# Shaping a nanobody against a diatom glutathione S-transferase

This site on glutathione S-transferase from Bacillariophyta posed a problem of mixed chemistry. The target's hydrophobic I14, F39, W42, F110 and M114 lay among charged groups such as D13, K46, R115 and R139. A binder had to cover the nonpolar surface without stranding those charges away from water.

Target sequence: MTPLPKIKLTYFDIEGVAEAVRLALVLSNTPFEDDRVGFGDWGEMKPKTPYGCLPIMSVDDGPLRTQSMAMLRWVGSSCSETLYPRDKIFDIEEAIGLMEDLNKSWYPAFAIGMRPQNYGRPEGFGQTEEGKKIIKEMRETWFQNELPRFLTYIENKLEGNQWLAGGETPTIADCVAVPILRNFSRGHVDHVPATALDSHPKVVDYIKRFCAQPQLKGRYNNGIH

Starting nanobody: QVQLQESGGGLVQAGGSLRLSCAASGSKGTPFSYGWYRQAPGKQRELVAHSIYGGPPKYADSVKGRFTISRDNAKNTVYLQMNSLKPEDTAVYYCNAFFFTEGHRADSYWGQGTQVTVSS

Residues are numbered sequentially along each chain, not by an antibody scheme. All structures and binding effects here were predicted by computation, and none was measured. Each mutant was compared with the parent sequence, meaning the best design up to that point.

## S108N

The binder's S108, in CDR3, hydrogen-bonded to the backbone of target F39 and lay against target W42. The S108N variant showed essentially unchanged predicted binding and was not kept. Asparagine bonded to the backbone of target F39 and G40 but gave up the tryptophan contact, probably an even trade.

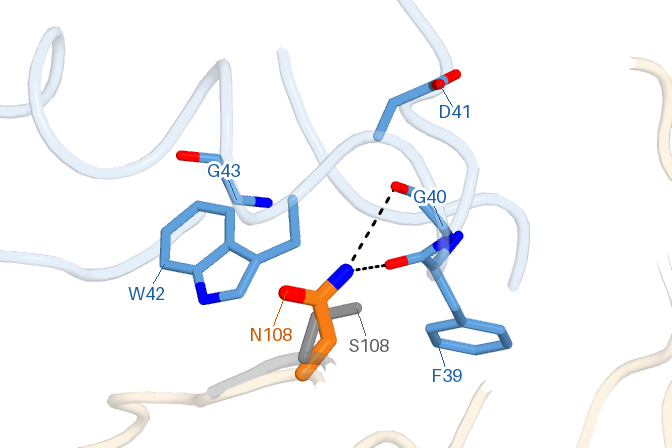
S108N near target F39, G40 and W42, with the old side chain gray, the new one orange and target residues blue. Only one of the repeated predictions is pictured each time, with dashes for its possible hydrogen bonds; some don't hold up in repeat predictions, and the text doesn't count them.

## G29D + S33P + E102T

In CDR1, G29 grazed the target around M114 and P116, and S33 touched target F39; E102 in CDR3 had no lasting contact. With these changes, the modelled interaction was undermined. P33 still touched target F39 and T102 bonded to target Q117. D29 bonded to the target's G124 backbone but approached its E123. Repulsion between those acids may have contributed, though no change was tested alone.

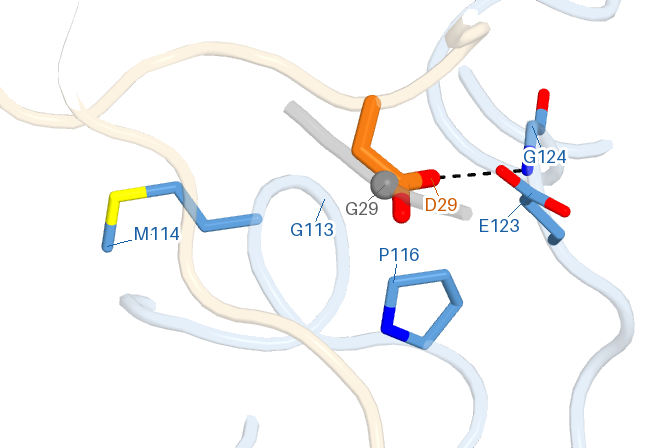
G29D near target M114, P116, E123 and G124.

## F32M

The ring of F32 in CDR1 rested on target I14, F39 and M114. The F32M mutant looked like a step backward in the predictions. Methionine only brushed target I14, suggesting that it neither filled the ring's space nor offered anything in exchange.

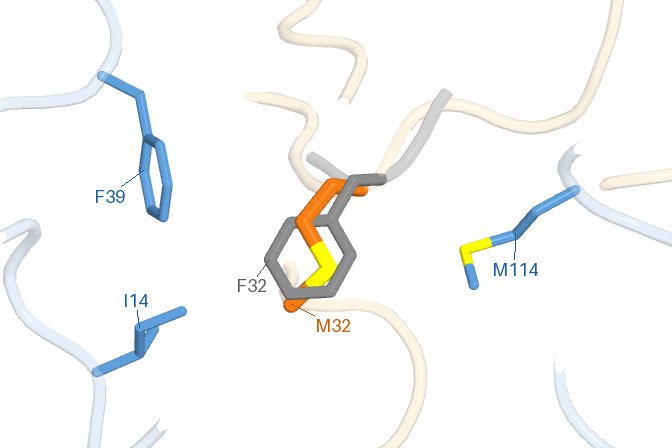
F32M beside target I14, F39 and M114.

## K28G + A106G + S108N

K28 leaned on target E123, A106 bonded through its backbone to target W42 and K46, and S108 met target F39 and W42. Built from the parent sequence, this variant was predicted to be the stronger binder and became the new parent.

G28 made only glancing contacts, G106 kept the backbone bonds, and N108 bonded to the backbone of target F39, G40 and G43. The glycines may have let the loops settle more comfortably. S108N alone had been neutral, but the gain could not be assigned to any single change.

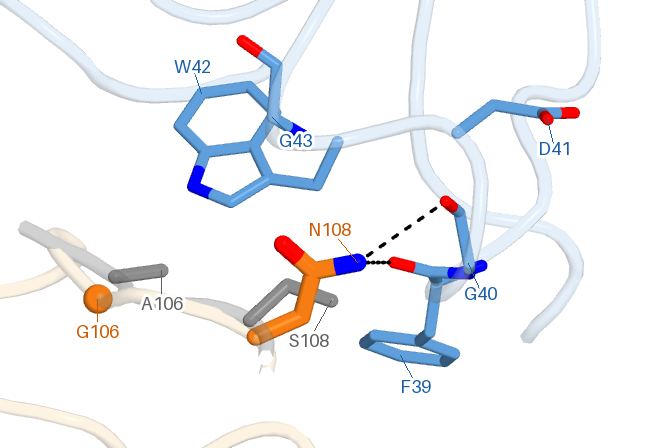
S108N and A106G near target F39, G40, W42 and G43.

## G29S + G103P + H104S

G29 skimmed target M114 and its neighbours, while in CDR3, G103 lightly touched target R115 and H104 the stretch around target C53. Where these changes were made, predicted affinity slipped. S29 bonded to the backbone of target M114 and S104 to that of target L54, yet binder Y53 and N73 each lost a hydrogen bond. Proline may have constrained CDR3 unfavorably, but its effect was not isolated.

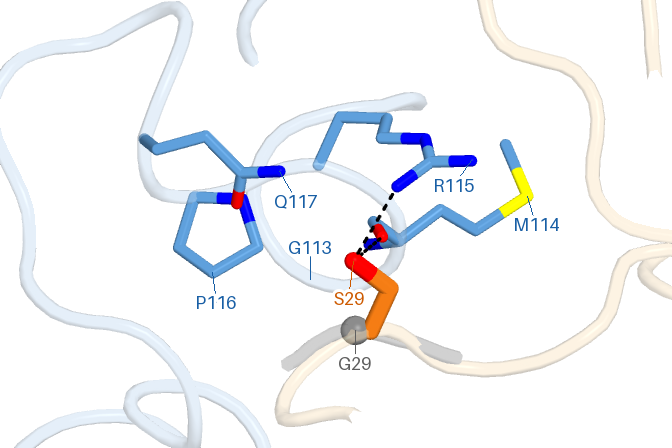
G29S beside target G113, M114, R115 and P116.

## G54K

G54 in CDR2 made faint contact with target F110, N183, H188 and V189. The G54K variant showed poorer predicted binding. Lysine formed a salt bridge with target D190, but binder F32 left target M114 and binder I52 left target I14. Accommodating the long side chain apparently shifted the nanobody, costing more in packing than the charge pair returned.

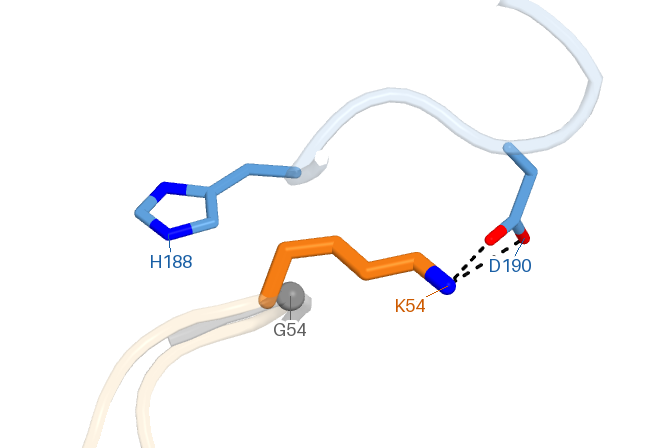
G54K near target H188 and D190, with the old binder laid onto the new pose.

## P56S

P56 in CDR2 sat against target R186 and H188. Due to P56S, the computed interaction was weakened. Serine hydrogen-bonded to target H188, but the R186 contact went, as did packing by binder I52 on target I14. Proline's compact, rigid ring probably helped hold this loop in place.

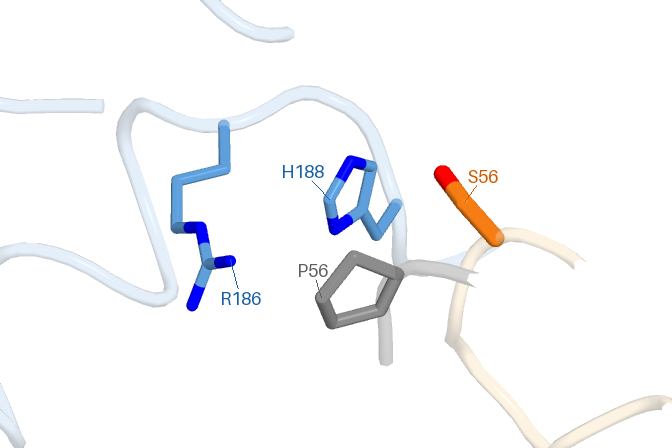
P56S beside target R186 and H188.

## F32D

F32 still covered target I14, F39 and M114. In the model, the F32D mutant looked like a wash, and the parent sequence stayed. Aspartate retained contact with target M114 and formed a salt bridge with target R115. That pairing plausibly compensated for the missing ring, as methionine could not.

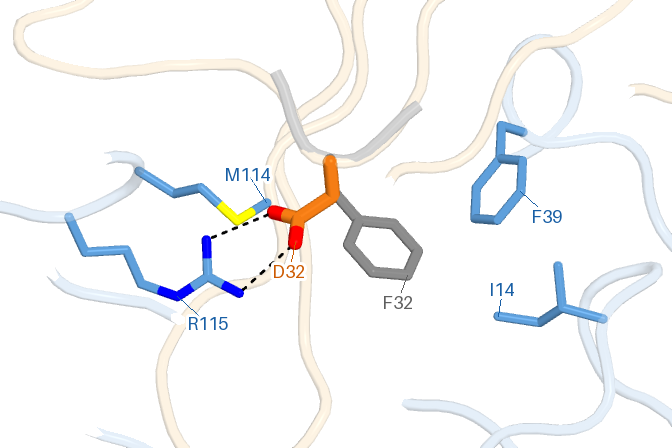
F32D among target I14, F39, M114 and R115.

## S33Y

The small S33 side chain touched target F39. The S33Y variant, built from the parent sequence, was the stronger predicted binder and was carried forward. Tyrosine met the same phenylalanine, while binder I52 lost contact with it. A broad aromatic ring likely covered this hydrophobic surface better than serine had.

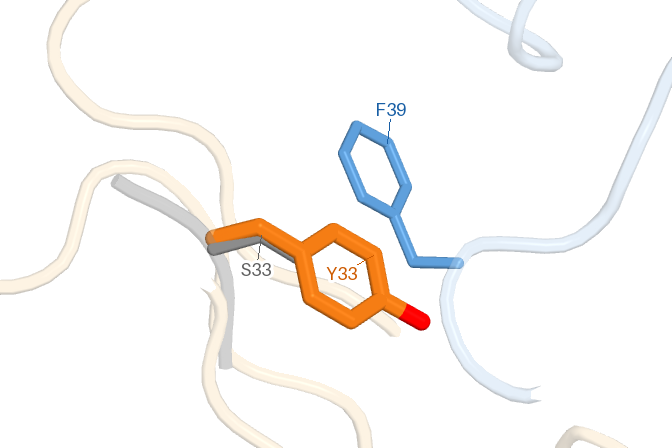
S33Y against target F39.

## G106L

The backbone of G106 hydrogen-bonded to target W42 and K46. Where G106L was made, predicted affinity fell sharply. Leucine scarcely reached target W42, the backbone bonds vanished, and binder G103 and N108 also lost hydrogen bonds. Alanine and glycine had both permitted the close approach, so leucine's bulk probably displaced this part of CDR3.

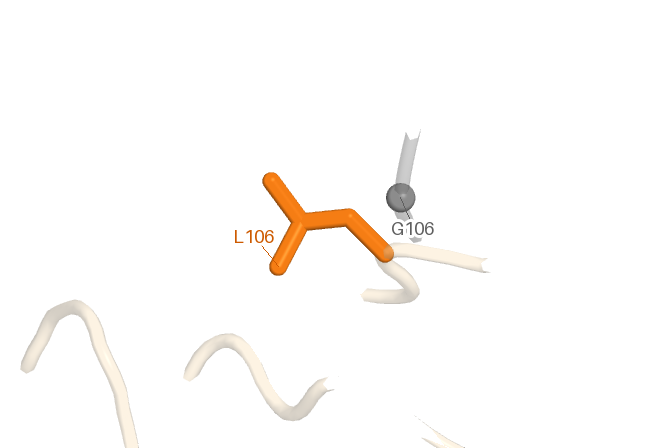
G106L, with no target residue close enough to be drawn.

## Y53E

Y53 in CDR2 lay on target F110 and M114 and hydrogen-bonded to target R139 and the F110 backbone. The Y53E variant showed better predicted binding and became the parent sequence.

Glutamate preserved the packing and formed a salt bridge with target R139. Binder F32 also reached target F110, and binder G54 bonded to target N183. Pairing the arginine with a full negative charge seemed to outweigh both the nearby like charge of target D190 and the loss of hydrogen bonds to target Q127.

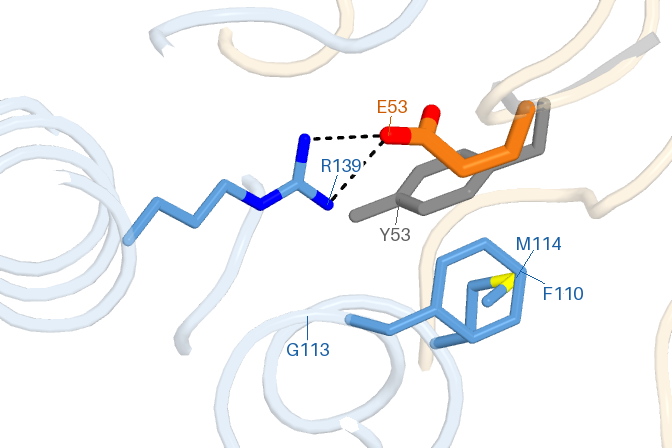
Y53E near target F110, M114 and R139.

## E53Y + G55R + N108D

E53 paired with target R139, G55 brushed target N183 and H188, and N108 by now only grazed target F39, W42 and G43. With these changes, the modelled interaction was severely undermined. Tyrosine reduced the salt bridge to a hydrogen bond, R55 approached the positive target R186, and D108 contacted target W42 and G43. The reversion undid a known predicted gain, and repulsion between the arginines may have added to the loss.

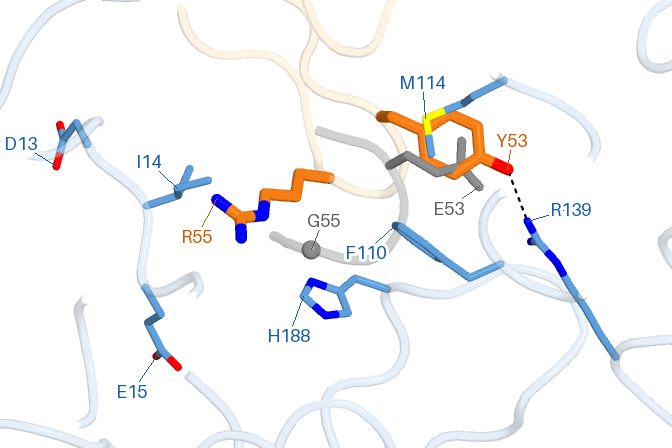
E53Y and G55R with target I14, F110, M114, R139 and H188.

## G28S

G28 shared a backbone hydrogen bond with target G124. By prediction, the G28S mutant looked no better or worse, so glycine stayed. Serine kept that bond and touched target E123. A contact made through the main chain could apparently tolerate either small residue.

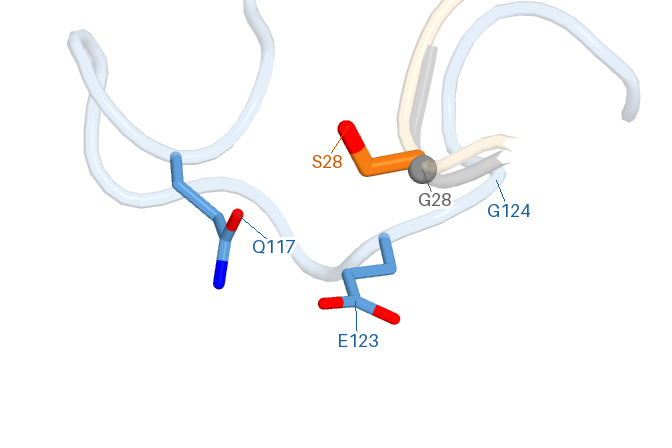
G28S near target Q117, E123 and G124.

## N96H

N96, at the base of CDR3, hardly touched target F39 and G40. Made from the parent sequence, the N96H variant was the weaker predicted binder. Histidine pressed against both residues, but binder G106 lost its bond to target W42. The larger side chain may have nudged the loop out of position.

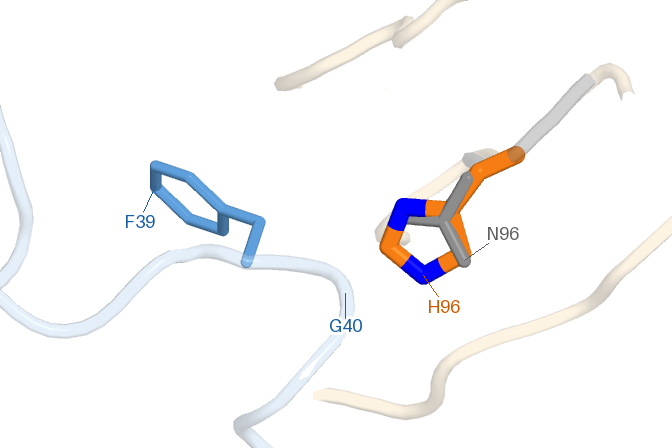
N96H beside target F39 and G40.

## F98V

F98 in CDR3 spanned target F39 and W42. Where F98V was made, computed affinity slipped. Valine reached only the phenylalanine, and binder G106 lost its bond to target K46. The short side chain was probably unable to bridge the aromatic patch and support the loop.

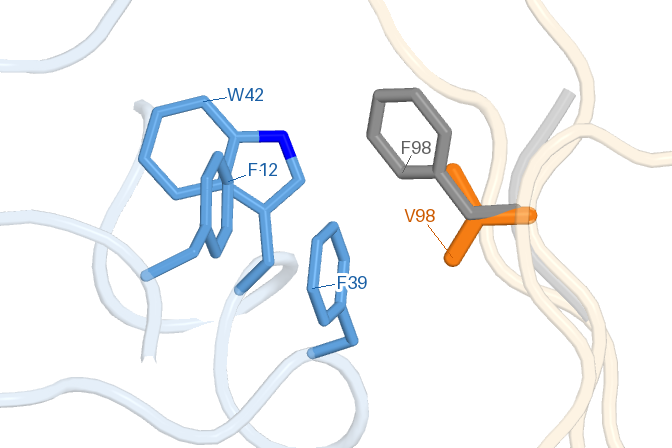
F98V near target F12, F39 and W42.

## P56Y

P56 rested on target R186 and H188. The P56Y variant showed poorer predicted binding. Tyrosine touched target H188 but, like serine, lost target R186. With both a small and a large replacement faring worse, proline's particular shape seemed to matter.

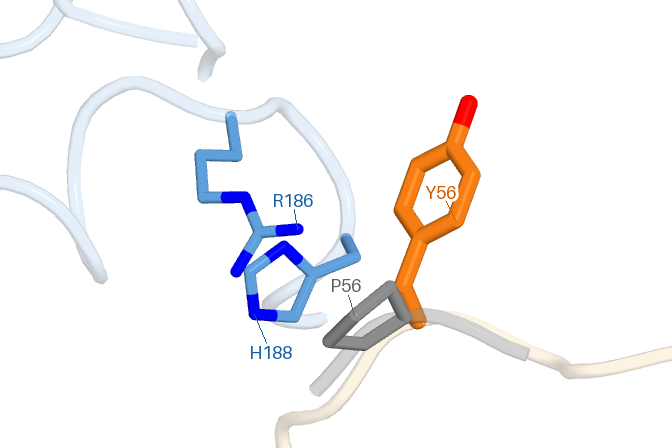
P56Y beside target R186 and H188.

## What this target wants from a binder

The best design carried K28G + S33Y + Y53E + A106G + S108N. It was predicted to bind far better than the starting nanobody, with a confidently modelled interface.

Final nanobody: QVQLQESGGGLVQAGGSLRLSCAASGSGGTPFYYGWYRQAPGKQRELVAHSIEGGPPKYADSVKGRFTISRDNAKNTVYLQMNSLKPEDTAVYYCNAFFFTEGHRGDNYWGQGTQVTVSS

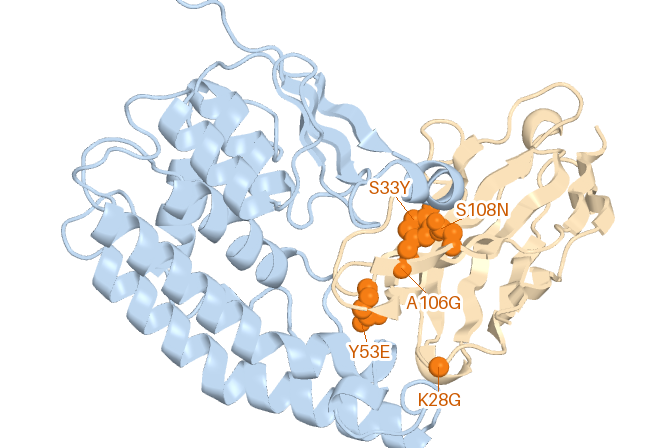
The whole final complex, with the target pale blue, the binder pale orange and side chains that differ from the start as orange spheres.

The predictions favored aromatic cover for the target's F39 and W42, supplied by binder Y33 and F98. Binder F32 covered target I14, F39, F110 and M114, although an aspartate there, paired with target R115, had done about as well in an earlier parent. Glutamate at binder position 53 suited target R139. Salt bridges from binder K58 to target D13 and binder D107 to target K46 were also present, but were never tested directly.

The predictions also favored small residues where the binder's backbone met the target: glycine or serine at 28, and glycine at 54 and 106. Proline was preferred at 56. They argued against bulk at 106, lysine at 54, histidine at 96, valine at 98 and methionine at 32, and less certainly against placing like charges near target E123 or R186. A new hydrogen bond or salt bridge often failed to help when established contacts were lost along the way.